An exposed β-strand poses a particular chemical problem: its backbone can hydrogen-bond to almost any partner strand, so recognition also depends on the side chains around it. This site, on a flavodoxin-like domain-containing protein from Bacillales, offered such a strand flanked by helices bearing both nonpolar and charged groups. All structures were computed, and all binding changes were a model's predictions rather than measurements.

Target sequence: MKTAIVYHSAGGNTKALAEAIFSFLPEAKLFGIKDFDLSTISQYEGLLVGTYTWGDGDLPAKIVPLYEEIEVAQVPHLVTGVFGTGETNYNHFCGAVNRFRDMLFANTQLAVTLKIEQVYQDSDLYRIKKFTEIYKTKLTAQQNKFENKAIL

Starting minibinder: MIKGTLTEFARVKDGDEELFVRVETGYTDSEEAYVTIEFYRLNGKKLRLLKTFKLRIPDDEDLDAYEAFRKFYNQ

Backbone model:
Amino acid sequence: MKTAIVYHSAGGNTKALAEAIFSFLPEAKLFGIKDFDLSTISQYEGLLVGTYTWGDGDLPAKIVPLYEEIEVAQVPHLVTGVFGTGETNYNHFCGAVNRFRDMLFANTQLAVTLKIEQVYQDSDLYRIKKFTEIYKTKLTAQQNKFENKAIL
Amino acid sequence: MIKGTLTEFARVKDGDEELFVRVETGYTDSEEAYVTIEFYRLNGKKLRLLKTFKLRIPDDEDLDAYEAFRKFYNQ
């Protein structure tokens, strides 16, 4: 099963979260957005996107090409998740995660989102692990749909 | 104050219809989690909210999407 974790981080909080997710999903491939080849999205069975929230809940400019590529890539089988960090302003908390969430829900098999204030704490590790477990459960279920016809 | 959320998304069958279920658990500085359960139908690329429920659970408990549908959708 082929999973990419792709993140964009400015202050390091989202990168730290991506690395914690990777520690519970070490079979994945971990990319910063600048190192991820957008043309390869269809080669993955699952994609976990990490972003921070900018301004009034806007997507950071550097993650927008990934958002737009998924929107047009025709990947309805792709199992997805979104994670991110944000400020404590409740009205705009992780607004970038929400925008990615809505697009992925419409265009992919969205499994799970995780939003954490600023930097994750040790008390968050159980939720980070649970995020990966929900994702893996959906990935396995989606994979079984395709493999049931191939094995006879 | 809100420290974060973990949200599960699933599809469940209701007769011939497919519902989309969002189960969001939010955590704060307290020992309880709040849970928001939302049921949607997808019209094209847009989600139409059908029902929403809010409840509290102990911080160490879960409510998955199937259980949320079973307990709450036809209440």

The binder's first strand paired with the target's backbone from Ala111 to Glu117. Below, residues numbered up to 75 are the binder's and higher numbers are the target's. Each round mutated the best design so far, and mutations were carried forward only where stated.

## Round 1

Adding Arg11→Lys and Tyr27→Leu was predicted to make binding much weaker. In the second strand, Tyr27 had lain against target Arg127 and hydrogen-bonded to the Lys115 backbone; leucine only grazed Arg127. Arg11 had made little contact, so losing the ring, a good partner for a flat guanidinium group, was the likelier cause.

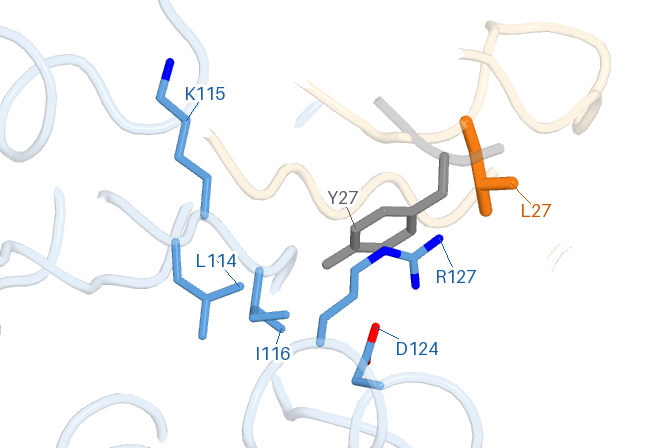
Tyr27→Leu near target Lys115 and Arg127, with the old side chain gray, the new one orange and target residues blue. The close-ups each come from a single predicted structure, whose polar contacts are dashed; the text follows the consensus of the predictions, so the two can differ.

## Round 2

The Arg22→Met, Glu24→Lys variant's predicted binding paralleled the best design so far. Methionine removed a positive charge near target Arg101, but neither new second-strand residue made a lasting contact. Any repulsion was apparently minor.

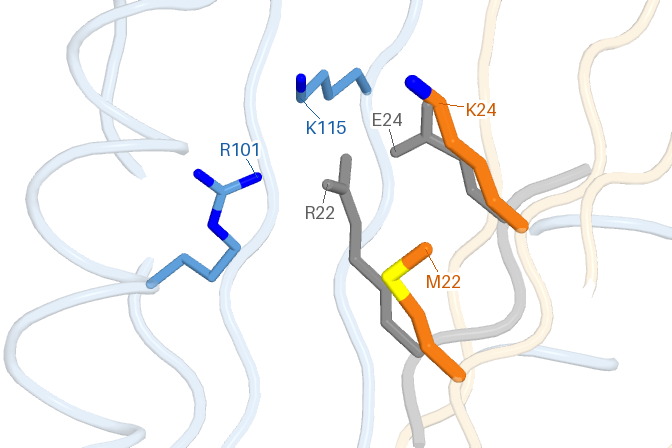
Arg22→Met and Glu24→Lys with target Arg101 and Lys115.

## Round 3

The Leu6→Arg, Glu8→Trp change greatly hurt modelled binding. From the first strand, Leu6 had nestled among target Leu114, Lys130, Phe131 and Ile134, while Glu8 rested on Ile134. The variant could not be placed reliably. A charge in that largely nonpolar pocket, tryptophan's bulk, or both could have been responsible.

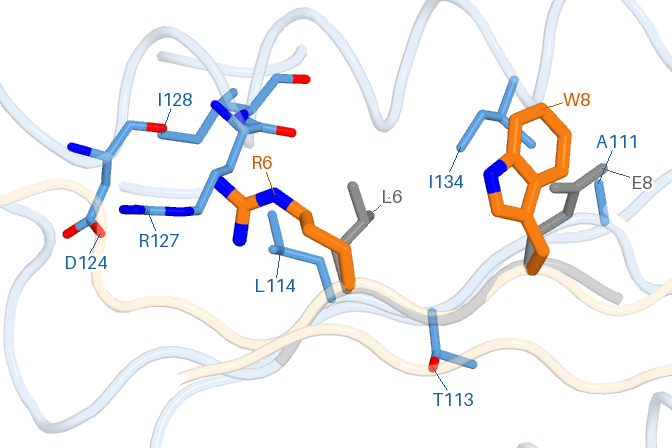
Leu6→Arg and Glu8→Trp, laid onto the earlier design's pose, near target Leu114 and Ile134.

## Round 4

Adding Lys3→Gly and Tyr27→Ile was expected to weaken binding. Glycine lost the first strand's backbone hydrogen bond to target Glu117, and isoleucine, like leucine, scarcely reached Arg127. Either loss could have mattered.

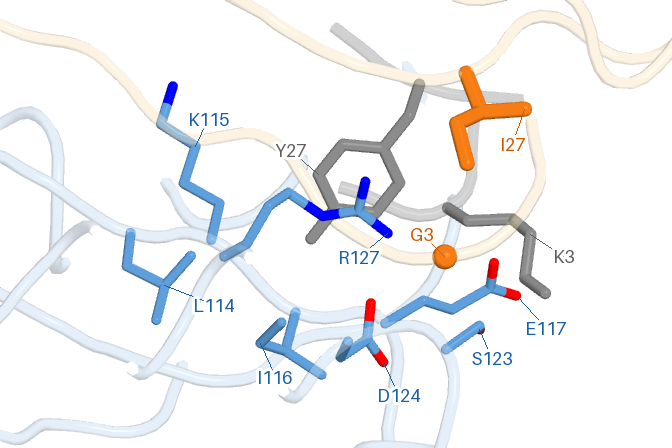
Lys3→Gly and Tyr27→Ile with target Glu117, Asp124 and Arg127.

## Round 5

The Lys3→Arg, Phe20→Leu variant far outperformed the best design so far in predicted binding, and both mutations were carried forward. Arg3 kept the backbone bond to target Glu117 and added a salt bridge to Asp124. Second-strand Leu20 still contacted target Phe105, now joined by binder Leu42, suggesting a better fit around that ring. The two contributions could not be separated.

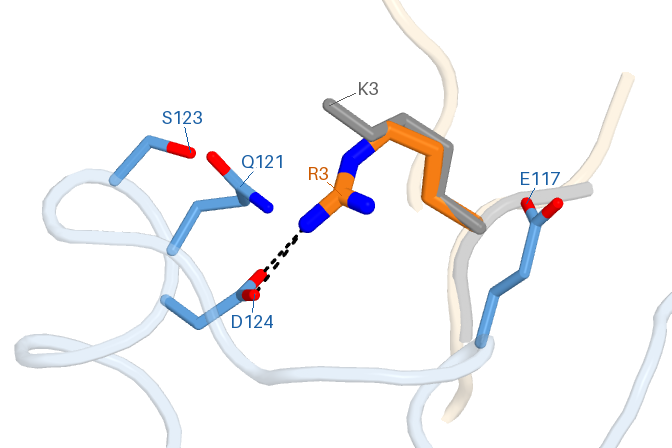
Lys3→Arg with target Glu117, Gln121 and Asp124.

## Round 6

The Met1→Gly, Arg70→Glu change hurt predicted binding. Terminal Met1 had only brushed target Thr88, Asn89 and Glu117, and glycine lost even that. Helical position 70 had no stable target contact in either form, so the contacts explained little.

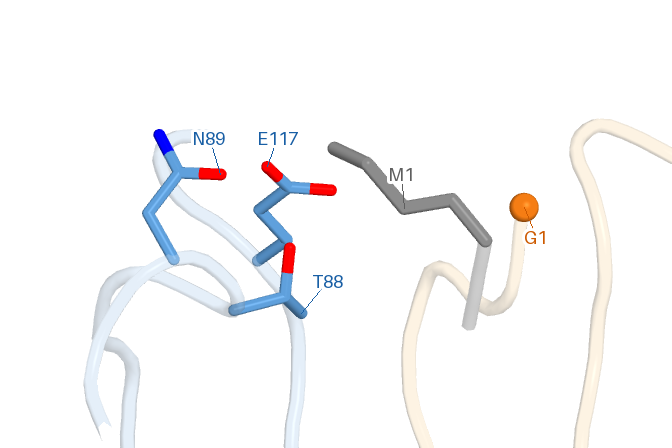
Met1→Gly near target Thr88, Asn89 and Glu117.

## Round 7

With Leu47→Phe and Glu61→Met added, binding was expected to be much weaker. Fourth-strand position 47 still met target Phe105, though the larger ring may have fitted poorly. In the loop, position 61 lost a slight contact with target Tyr126, and neighboring Asp62 stopped packing against Lys130.

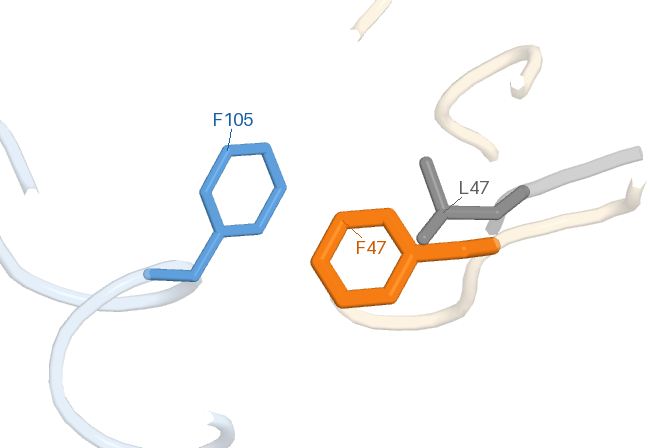
Leu47→Phe beside target Phe105.

## Round 8

The Leu6→Phe, Glu61→Gln variant fell far below the best design so far in modelled binding. Phe6 retained leucine's partners and also reached target Val112, but binder Leu42 left Phe105, and Gln61 lost touch with Tyr126. The ring may have crowded the pocket, although removal of Glu61's charge, shared with round 7, was another possible cause.

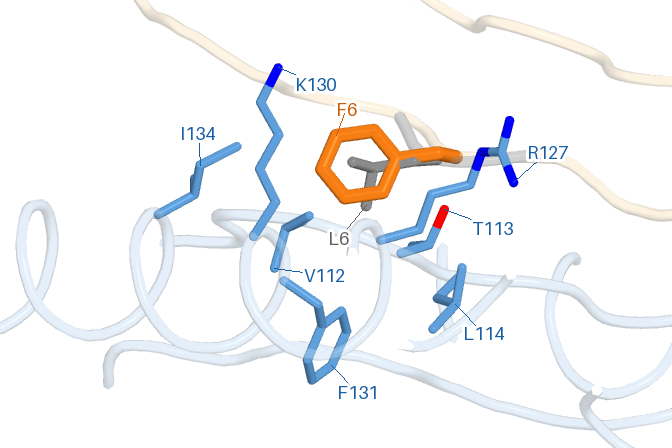
Leu6→Phe among target Val112, Leu114, Lys130, Phe131 and Ile134.

## Round 9

The Arg3→Phe, Leu20→Phe change was computed to hurt binding severely. Phe3 kept its backbone bond but traded the salt bridge with target Asp124 for contact with Thr88. With Phe20 restored, binder Leu42 again lost Phe105. Both features gained in round 5 thus disappeared together.

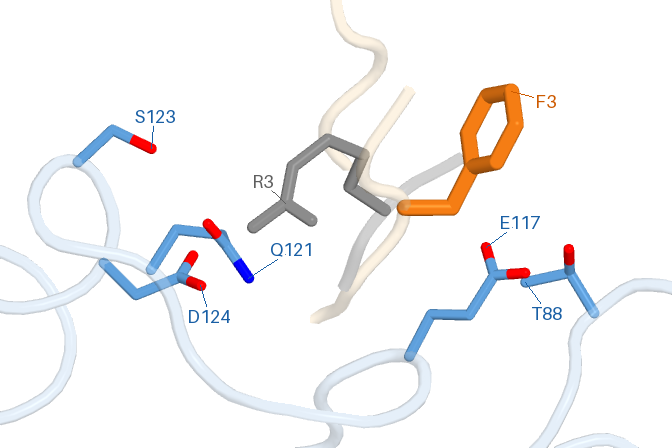
Arg3→Phe with target Thr88, Glu117 and Asp124.

## Round 10

Adding Gly4→Ala and Thr5→Val was predicted to tighten binding, and both were carried forward. Val5 preserved the backbone bond to target Lys115 and also packed against that residue, while Ala4 made only light contacts. Binder Asp29 newly engaged target Ser123 and Arg127. Both replacements generally suit a β-strand, so they may have steadied the pairing.

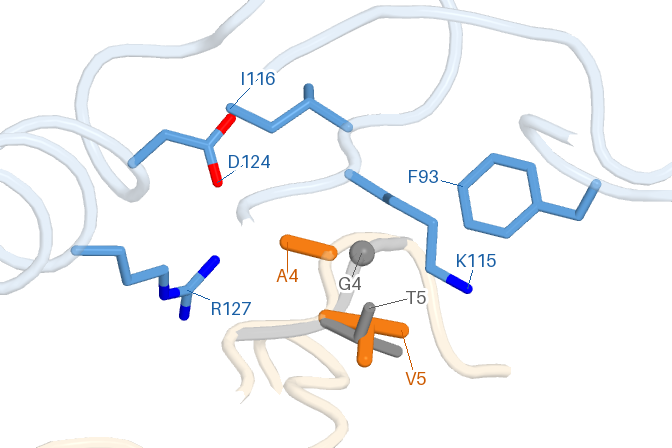
Gly4→Ala and Thr5→Val with target Lys115, Ile116 and Arg127.

## Round 11

The Arg41→Ser, Asp62→Phe variant was predicted to bind far less well than the best design so far. Loop residue 62 exchanged its salt bridge with target Lys130 for packing on Tyr126, and binder Asp29 lost its bonds. Binder Tyr66 and Glu67 reached Lys130 instead, apparently without compensating. Third-strand position 41 made no lasting contact, making Asp62 the likelier loss.

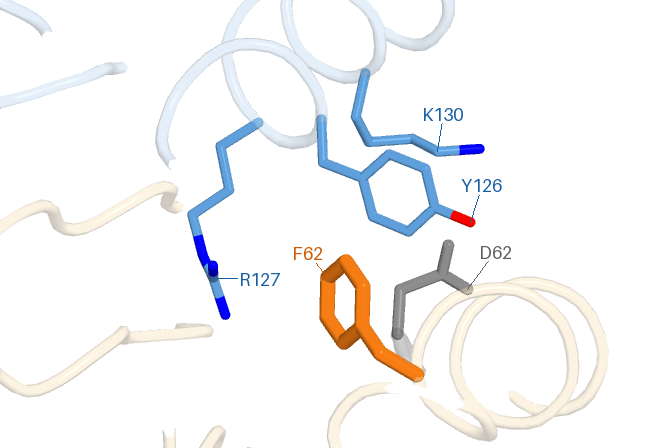
Asp62→Phe near target Tyr126, Arg127 and Lys130.

## Round 12

The Ile37→Val, Leu55→Phe change was roughly neutral for predicted binding. These third- and fourth-strand positions did not engage the target before or after, and both stayed hydrophobic.

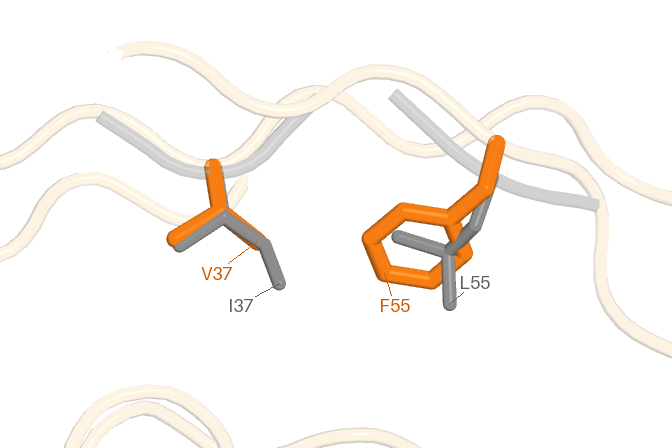
Ile37→Val and Leu55→Phe, with no target residue close enough to be drawn.

## Round 13

Adding Arg3→Lys and Phe72→Tyr made little difference to expected binding. Lys3 kept the backbone bond to target Glu117 but lost contact with Gln121 and Asp124, while also escaping the like charge of Arg127. Helical position 72 remained uninvolved. The salt bridge therefore seemed dispensable, hinting that Leu20 had mattered more in round 5.

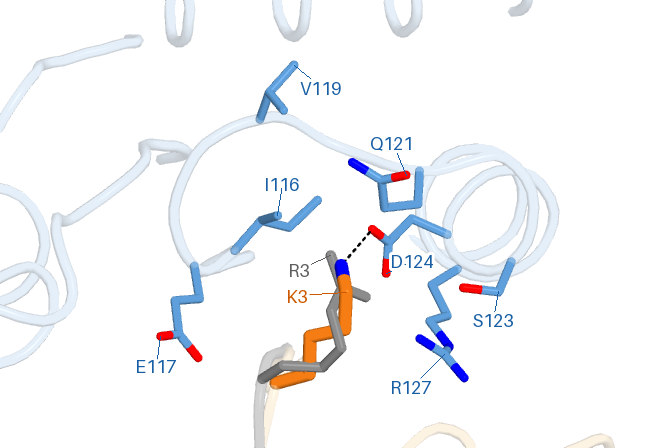
Arg3→Lys with target Glu117, Gln121, Asp124 and Arg127.

## Round 14

The Glu8→Met, Leu47→Val variant underperformed the best design so far in predicted binding. Met8 still rested on target Ile134, but the shorter Val47 hardly reached Phe105, and binder Asp29 lost its bonds. Together with round 7, this suggested that leucine's size suited position 47, though neither round isolated it.

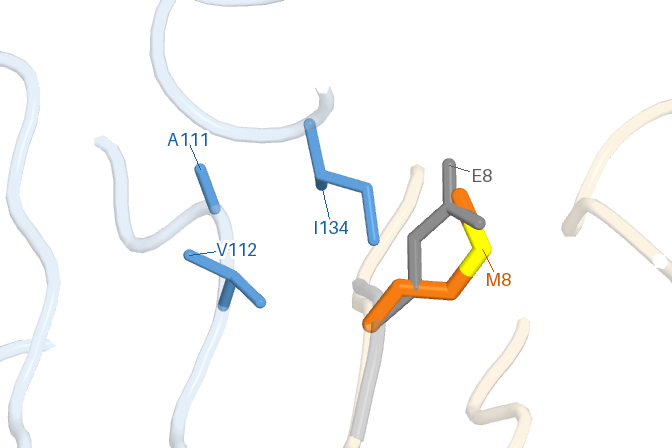
Glu8→Met near target Ala111, Val112 and Ile134.

## Round 15

The Leu6→Phe, Asp29→Glu change sharply reduced modelled binding. Phe6 again extended to target Val112. In the loops, Glu29 lost aspartate's bonds to target Ser123 and Arg127, and Asp59 also lost its salt bridge to Arg127. A second large drop with Phe6 strengthened the inference that the pocket preferred leucine.

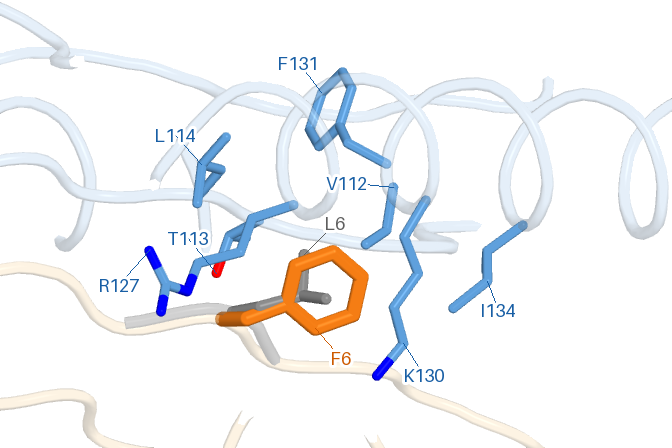
Leu6→Phe among target Val112, Leu114, Phe131 and Ile134.

## Round 16

Adding Phe9→Tyr and Tyr27→Phe was expected to leave binding about the same. First-strand Tyr9 kept its contacts with target Arg101, Leu110 and Ala111 and added Phe105. Phe27 stayed on Arg127 and also reached Tyr126. At both positions, the ring appeared to matter more than the hydroxyl.

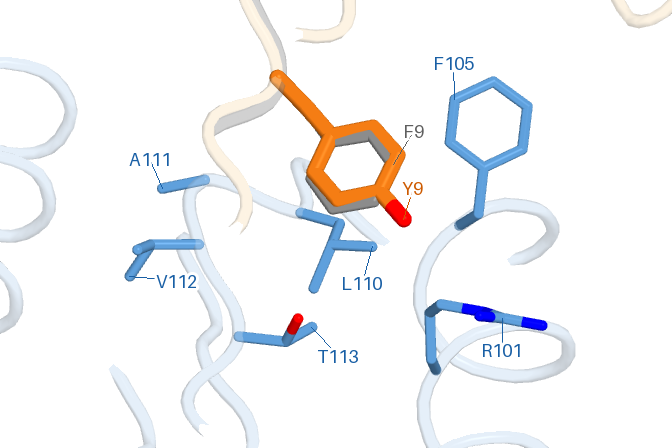
Phe9→Tyr with target Arg101, Phe105, Leu110 and Ala111.

## Round 17

The Val5→Asp, Tyr27→Gln variant's computed binding fell below the best design so far. Asp5 retained valine's contacts with target Lys115 without forming a salt bridge. Gln27 only skimmed Arg127, which also lost its salt bridges with binder Asp29 and Asp59. This again pointed to the ring at position 27, although aspartate's poor strand propensity may have contributed.

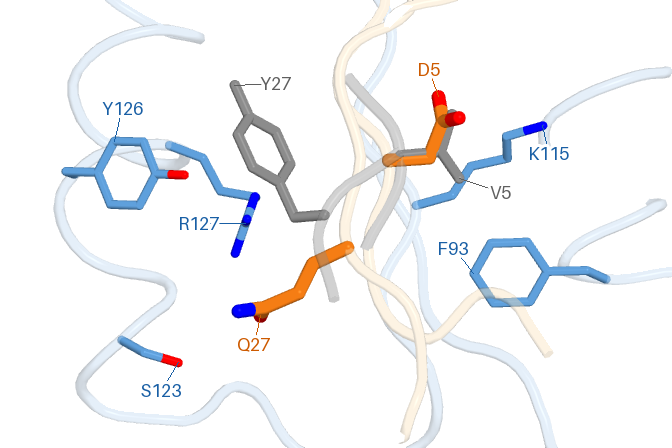
Val5→Asp and Tyr27→Gln with target Lys115, Ser123 and Arg127.

## Round 18

The Asp29→Leu, Leu42→Ala change was about neutral for modelled binding. Leu29 gave up the bonds to target Ser123 and Arg127, but also removed a negative charge near Asp124, which may have offset the loss. Third-strand Leu42 had by then only grazed Phe105, and alanine lost that contact. Neither original side chain seemed essential, further implicating Phe6 in round 15.

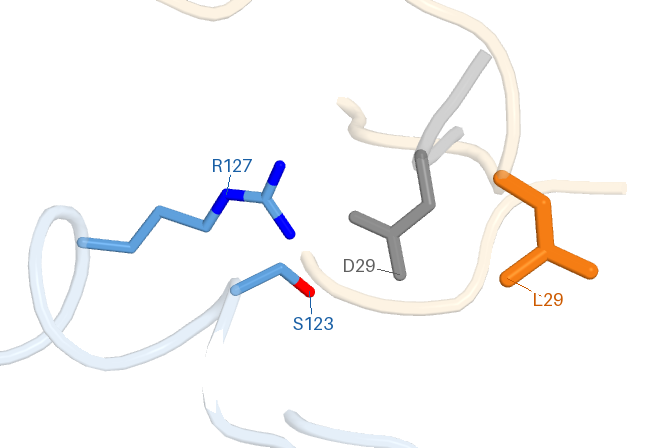
Asp29→Leu near target Ser123 and Arg127.

## Round 19

Adding Arg3→Tyr and Phe9→Glu was predicted to weaken binding. Tyr3 exchanged the salt bridge with target Asp124 for packing and a hydrogen bond with Arg127, and binder Asp29 lost its bonds. Glu9 kept its backbone bond to Ala111 but lost the packing against Arg101, Leu110 and Ala111. Since the lost polar contacts had seemed dispensable earlier, the missing ring was the likelier cause.

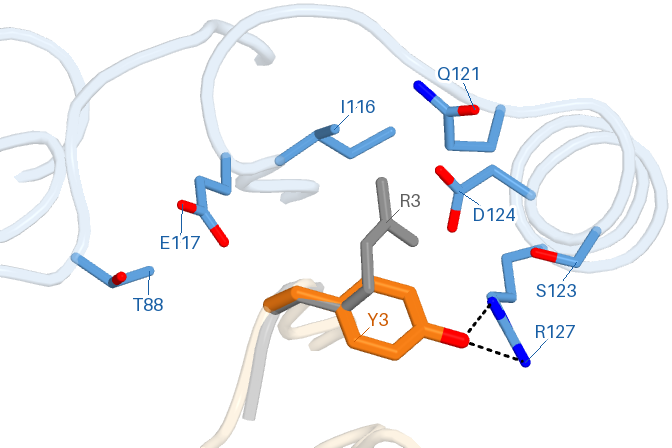
Arg3→Tyr with target Glu117, Asp124 and Arg127.

## What the predictions favored

The best design overall came from round 10 and carried Lys3→Arg, Gly4→Ala, Thr5→Val and Phe20→Leu. Its interface was modelled with confidence, and it was predicted to bind far better than the start.

Final sequence: MIRAVLTEFARVKDGDEELLVRVETGYTDSEEAYVTIEFYRLNGKKLRLLKTFKLRIPDDEDLDAYEAFRKFYNQ

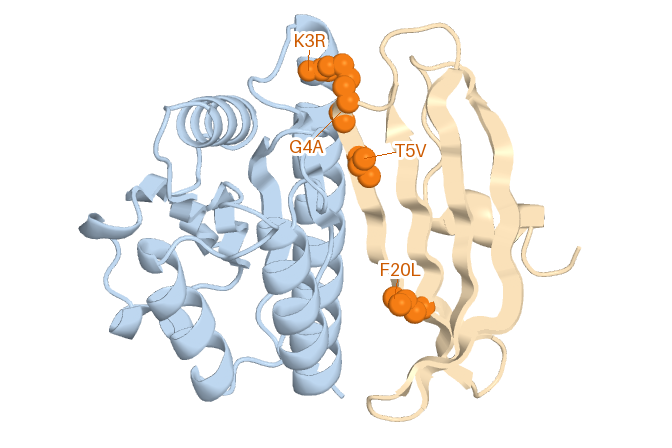
The final complex, with the target pale blue, the binder pale orange and side chains that differ from the start as orange spheres.

Because mutations came in pairs, preferences at single positions remained inferences. The predictions favored a strand pairing through binder positions 3, 5, 7 and 9 with target Glu117, Lys115, Thr113 and Ala111, with arginine or lysine at 3, alanine at 4 and valine at 5. Around it, they favored leucine at 6 in the pocket by target Leu114, Phe131 and Ile134, leucines at 20 and 47 against Phe105, and phenylalanine or tyrosine at 9 and 27, against Arg101 and Arg127 respectively. Keeping the acidic loop residues Glu61 and Asp62, near target Tyr126 and Lys130, was also favored, whereas the salt bridges from positions 3 and 29 appeared optional.

The predictions argued against charge or extra bulk at 6, phenylalanine at 20 or 47, a shorter side chain at 47, and removal of the ring at 9 or 27.